Target, a bacterial phage tail assembly protein: MADKICREAAEEEVQRIIDFWEVDPEGDGWEASKKRLIFAIQKGRVNLDEEKKCITLKLASPIEKENGEVIEELNFYEPRGNDLEVMDRHKENELMAKTLHLASKMTRLPLGIIKRMASRDVSTMGAIASLFF

Starting minibinder: SMTEEELKIAIKLSIQVLIFMHDSPEEKLSEENKKERESLIDRFNEAIAKIDFEKAKEVAEEFEKFVERVNS

Predicted structure:
């Protein structure tokens, strides 16, 4: 799949996103998330929506609902304090499930829908989520 | 019960491990490497459950090196 924008431009866009959300540049693991965001931006799948104050993700694999409706894009809003409670320490064995539950709160979509995300979209979602931690 | 600060650290570390899991898909691993991968995931989860972030960071670093090795 051909890139929609060159790497240099994608790096500038990531810097704009970092500045907008005031991401901590010294945070552990940020470099891996940054690389994944740059890649997604090069493919035209990740955009900052300054008006809505969200990160949009165009899914590499759209989600088809049971009623035939297709979800092609997710909007990730900054999580509220209540949203963080889904990371309940009581169920420690399911990193994926906890991350997907957080994504459900951030996108304001039911967990059942989010659970249908393809693996590569989940990886990109993880990188987007890291902007807020 | 985790504090808000502890929860943020746990989420950040969990996202790192999620990325490493995606970068080391089981279908491309030998049986020995699958067992090592499972062990890393289990040890990470145990550390997080105990709120032992020093150990969780150590395991995440081991996982990163594992990913580099299996993809080299």
């Amino acid at each position: 799949m051909a890139d929609k924008i060159c790497r240099e431009a994608a790096e500038e866009e990531v810097q704009r996103i970092i500045d907008f959300w005031e991401v901590d540049p010294e945070g552990d693991g940020w470099e891996a998330s940054k690389k994944r965001l740059i890649f997604a931006i090069q493919k035209g799948r990740v955009n900052l929506d300054e008006e809505k104050k969200c990160i949009t993700l165009k899914l590499a694999s759209p989600i088809e609902k049971e009623n035939g409706e297709v979800i092609e894009e997710l909007n990730f809003y900054e999580p509220r304090g209540n949203d963080l409670e889904v990371m309940d320490r009581h169920k420690e064995n399911e990193l994926m499930a906890k991350t997907l539950h957080l994504a459900s709160k951030m996108t304001r979509l039911p967990l059942g829908i989010i659970k249908r995300m393809a693996s590569r979209d989940v990886s990109t979602m993880g990188a987007i989520a890291s902007l807020f931690f | 019960s985790m504090t808000e600060e502890e929860l943020k650290i746990a989420i950040k570390l969990s996202i790192q491990v999620l990325i490493f899991m995606h970068d080391s898909p089981e279908e491309k691993l030998s049986e020995e490497n699958k067992k090592e991968r499972e062990s890393l995931i289990d040890r990470f989860n145990e550390a997080i459950a105990k709120i032992d972030f020093e150990k969780a960071k150590e395991v995440a670093e081991e996982f990163e090196k594992f990913v580099e090795r299996v993809n080299s």

All structures and rankings here came from computed predictions of each mutant's interface, and none was measured.

The first mutant made two changes to the binder, N45K and E61A. N45, in helix 2, lay against the target's N93, while E61, in helix 3, had no regular partner. It ranked about the same as the starting design, which was retained. K45 still met N93, and the binder's H22 gained a hydrogen bond to the target's S119. The contact with N93 apparently tolerated either polar side chain.

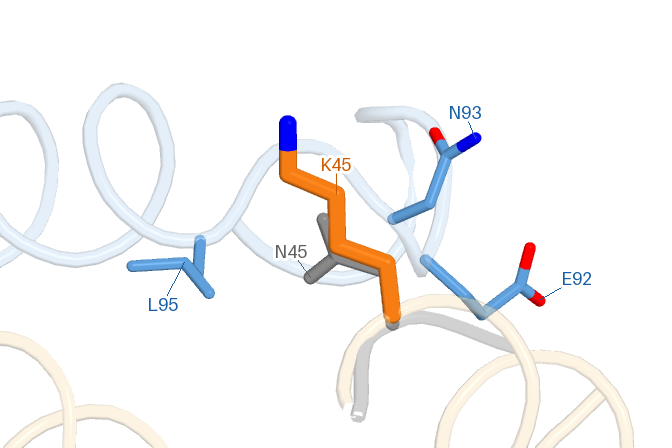
N45K near the target's E92, N93 and L95, with the old side chain gray, the new one orange and target residues blue. Only one of the repeated predictions is pictured each time, with dashes for its possible hydrogen bonds; the text goes by what most predictions agree on, which may be fewer bonds.

K34R changed a helix 2 lysine that made no lasting contact with the target. The ranking hardly moved, and the change was dropped. This mutant could not be placed reliably on the target, so contacts offered no explanation.

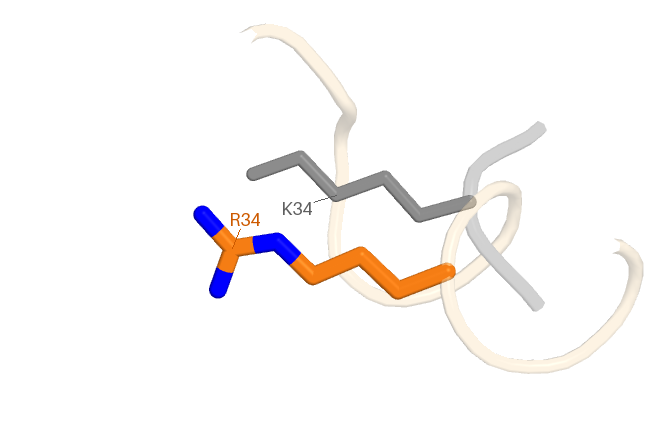
K34R, with no target residue close enough to be drawn.

L7F and I19V both fell in helix 1, where L7 rested on the target's M87 and I19 only grazed its S33 and R36. The pair ranked worse than the start, and its binding arrangement was uncertain. Either the added bulk at 7 or the shorter reach at 19 could have been responsible.

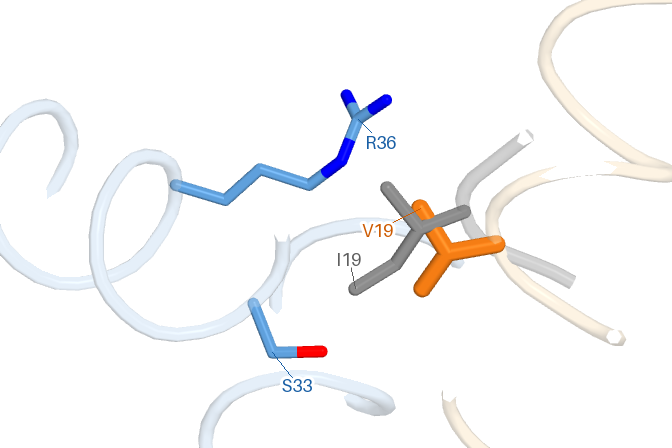
I19V beside the target's S33 and R36.

I11V shortened a helix 1 residue touching the target's M87 and F133, while F44H replaced a helix 2 ring touching its L95. With little difference in rank, the starting design stayed. V11 kept both partners, but H44 lost L95, and the binder's A49 left the target's E92. Those helix 2 contacts therefore seemed to contribute little.

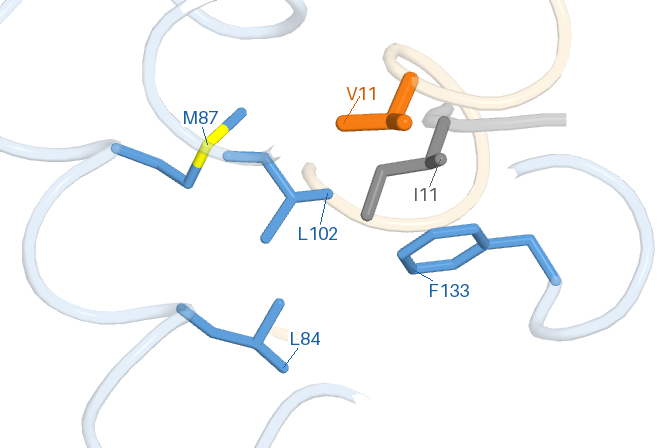
I11V among the target's L84, M87, L102 and F133.

L18V and D23E came together in helix 1. L18 had packed against the target's M96, T99 and V122, and D23 had formed a salt bridge with its R36. This mutant ranked better and became the best design so far. V18 touched the target's L95, M96 and T99, and E23 kept the salt bridge while also lying against R36. Elsewhere, the binder's K12 reached the target's G27, and H22 hydrogen-bonded to the target's S119. A smaller side chain at 18 may have let the helix settle, or the longer acid may have met R36 more comfortably.

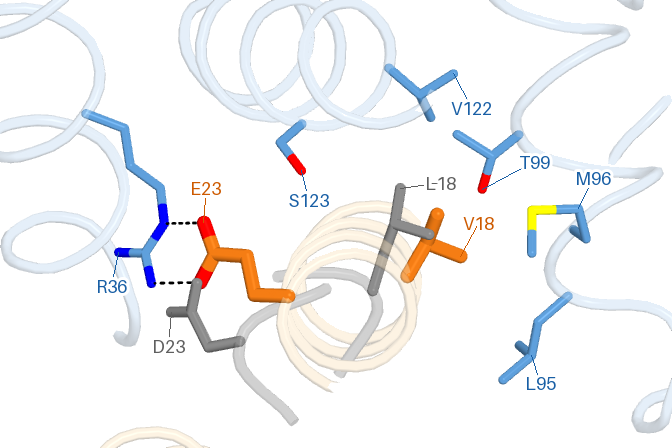
L18V and D23E with the target's R36, L95, M96, T99, V122 and S123.

On that new background, I15D and F20H altered two helix 1 residues: I15, which touched the target's G126, A129, S130 and F133, and F20, which touched its A32. The result ranked far worse and gave no dependable model of the complex. Burying a charged aspartate against a largely nonpolar patch was a plausible cause, although H20 may have shared the blame.

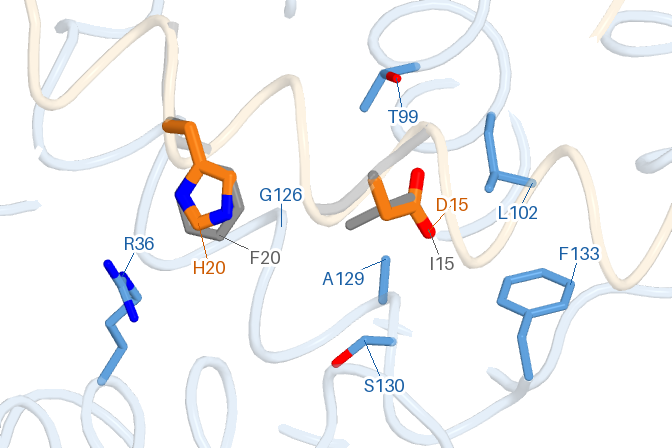
I15D and F20H laid onto the earlier design's pose, with the target's R36, T99, L102, G126, A129, S130 and F133.

M2Q changed a loop residue with no steady partner, and K57I replaced the helix 3 lysine that formed a salt bridge with the target's D28. The mutant ranked roughly level with the best design so far and was not kept. I57 still touched D28 without the charge pairing. The binder's E64 gained a salt bridge to the target's R36, while some helix 1 contacts lapsed. The bridge to D28 was perhaps dispensable, or the new one compensated.

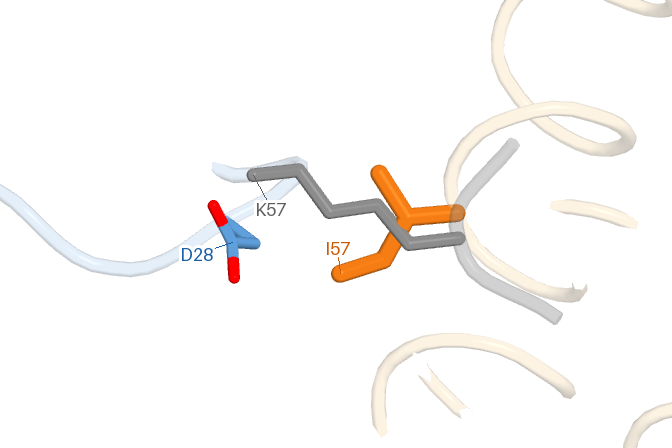
K57I next to the target's D28.

K57R changed the same partner of the target's D28, this time alongside S1N at the binder's unengaged N terminus. Again the rank was essentially unchanged, and neither change was carried forward. R57 preserved both the packing and the salt bridge, suggesting that either positive side chain could do this job.

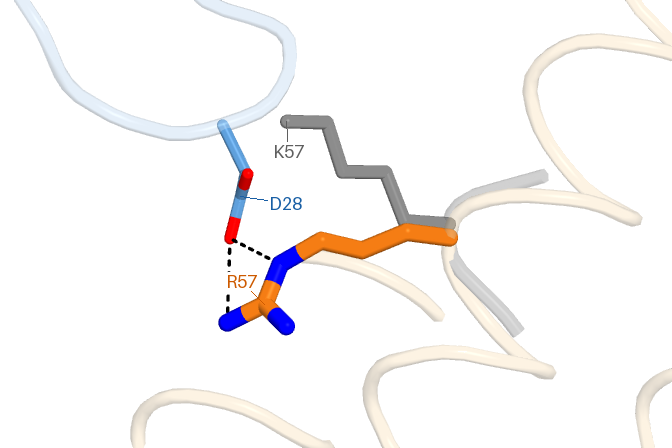
K57R next to the target's D28.

I11F and K12R altered neighbors in helix 1. Both had touched the target's F133, with I11 also on its M87 and K12 on its G27. Together they ranked worse, leaving the binder's placement in doubt. A rigid ring at 11 might have crowded M87 and F133, but its effect was not separated from the arginine's.

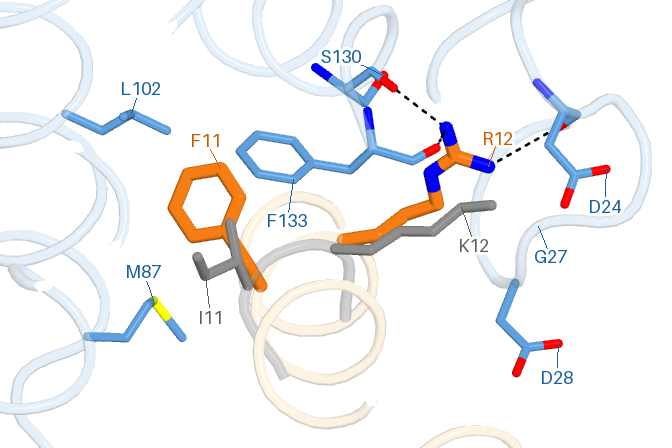
I11F and K12R with the target's D24, G27, D28, M87, L102, S130 and F133.

I15M and I19L exchanged two helix 1 isoleucines. I15 sat on the target's G126, A129, S130 and F133, and I19 on its R36 and G126. This combination also ranked worse than the best design so far. No trustworthy contacts emerged, though the more flexible methionine may have filled the site less snugly.

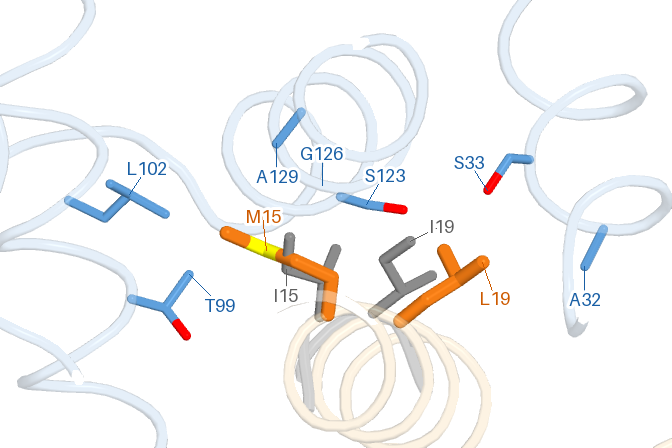
I15M and I19L with the target's A32, S33, T99, L102, S123, G126 and A129.

V18L restored the original leucine where valine had touched the target's L95, M96 and T99, leaving the binder's E23 in place. The reversal ranked worse and could not be positioned with confidence. As a single change, it showed that valine mattered to the earlier gain, possibly because leucine was too long for this closely packed spot. V18 stayed.

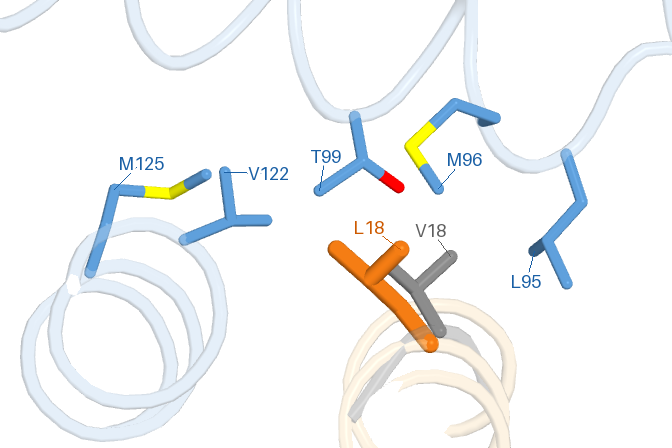
V18L among the target's L95, M96, T99, V122 and M125.

I15Y, on its own, replaced the isoleucine lying on the target's G126, A129, S130 and F133. It ranked far better and took over as the best design so far. Y15 packed against the target's T99, L102, G126, A129 and S130 and hydrogen-bonded to the backbone of its T99 and A103. Having no side chain, G126 probably left room for a ring that could span two helical stretches of the target and anchor its hydroxyl on the far side. The binder's S1 and M2 also picked up contacts with the target's E92.

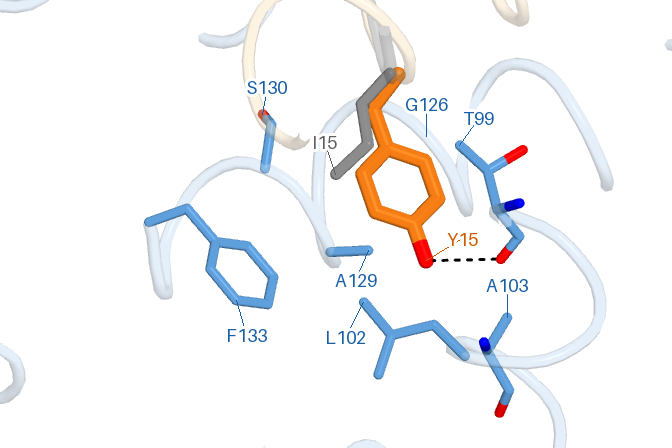
I15Y among the target's T99, L102, A103, G126, A129, S130 and F133.

M2Q and L7F were then made with Y15 in place. In the binder's opening loop, M2 touched the target's E92 and made a backbone hydrogen bond to its R89, while L7 lay on the target's M87, R89 and L95. A worse ranking followed. Q2 held no steady contact, F7 shifted to the target's L84, and the binder's S1 lost its partners. Both mutants containing L7F had fallen in rank, hinting that the ring fitted poorly, though neither tested it alone.

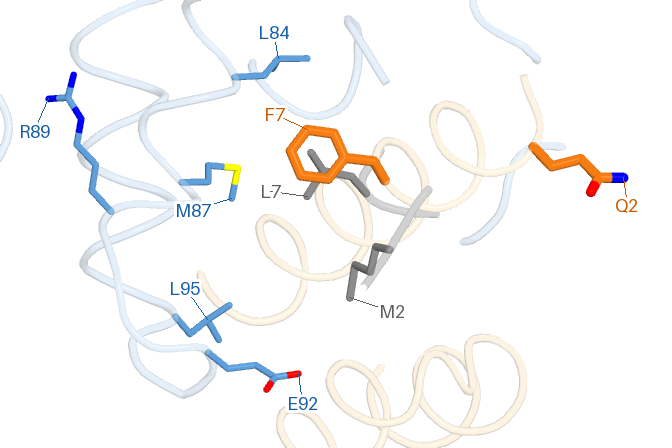
L7F and M2Q with the target's L84, M87, R89, E92 and L95.

I11L moved the branch point of a side chain that touched the target's M87, L102 and F133. The mutant ranked worse. L11 kept the same partners, so its own contacts did not explain the drop, but the binder's S1 and M2 came away from the target's E92. Leucine's shape may have nudged the helix. Valine, which branches near the backbone as isoleucine does, had been tolerated earlier.

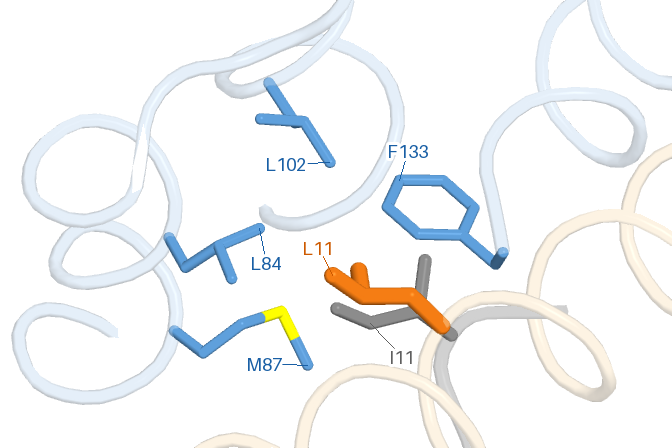
I11L among the target's L84, M87, L102 and F133.

H22G removed a side chain near the end of helix 1 that lay on the target's S119 and V122, and K57R again changed the lysine paired with its D28. Ranking far better, this mutant became the best design so far. G22 hydrogen-bonded through its backbone to S119, and R57 kept the salt bridge. The binder's K12 gained a hydrogen bond to the backbone of the target's F133, and its L13 and V17 met the target's D28 and L95, respectively. The N-terminal contacts with E92 disappeared, so they were apparently not essential. Removing the histidine may have let the helix approach more closely. K57R had made little difference earlier, making glycine the likelier cause, but H22G was never tested alone.

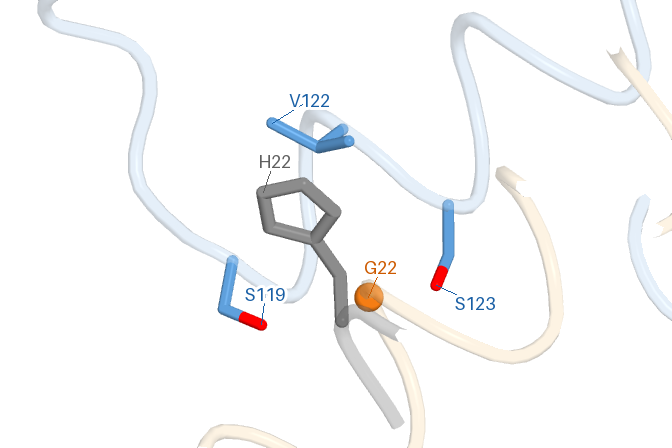
H22G beside the target's S119, V122 and S123.

I19L changed a helix 1 residue that now touched the target's A32, S33, G126 and A127 and made a backbone hydrogen bond to its S123. The rank held about steady, and isoleucine was retained. L19 lost S33 and G126 but kept A32, A127 and the hydrogen bond, which apparently sufficed. That tolerance pointed toward methionine in the earlier I15M and I19L pair, although the background had since changed.

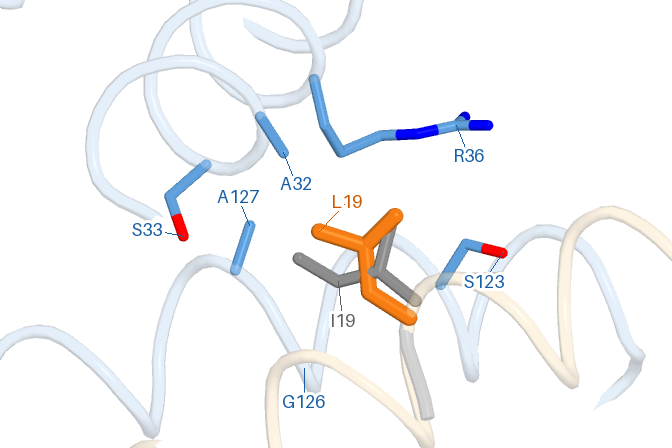
I19L with the target's A32, S33, R36, S123, G126 and A127.

The best design overall carried I15Y, L18V, H22G, D23E and K57R. It ranked far better than the start, and its interface was predicted with confidence.

Final sequence: SMTEEELKIAIKLSYQVVIFMGESPEEKLSEENKKERESLIDRFNEAIAKIDFEKAREVAEEFEKFVERVNS

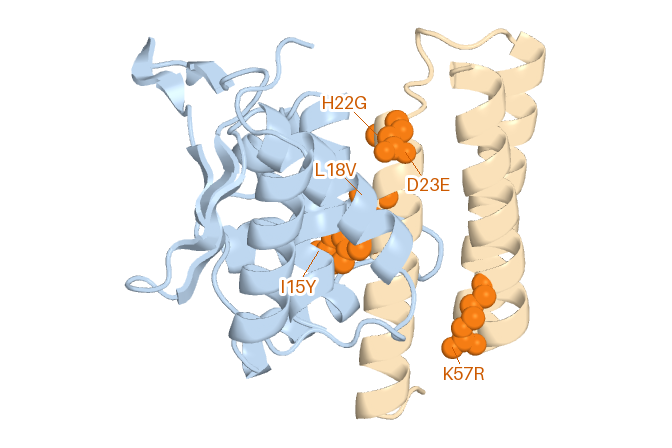
The whole final complex, with the target pale blue, the binder pale orange and side chains that differ from the start as orange spheres.

The predictions favored an interface carried by the binder's helix 1. The clearest preferences were tyrosine at 15, lying over the target's G126 and hydrogen-bonding to the backbone of its T99, and compact valine at 18, also against T99. Position 11 suited isoleucine, or perhaps valine, beside the target's L102 and F133, while 19 accepted isoleucine or leucine. Glycine at 22 near the target's S119 and glutamate at 23 opposite its R36 were favored only as parts of paired changes. Binder positions 44, 45 and 57 were more forgiving. The predictions argued against leucine at 11 or 18 and, less certainly because other changes came with them, against phenylalanine at 7 or 11 and aspartate or methionine at 15.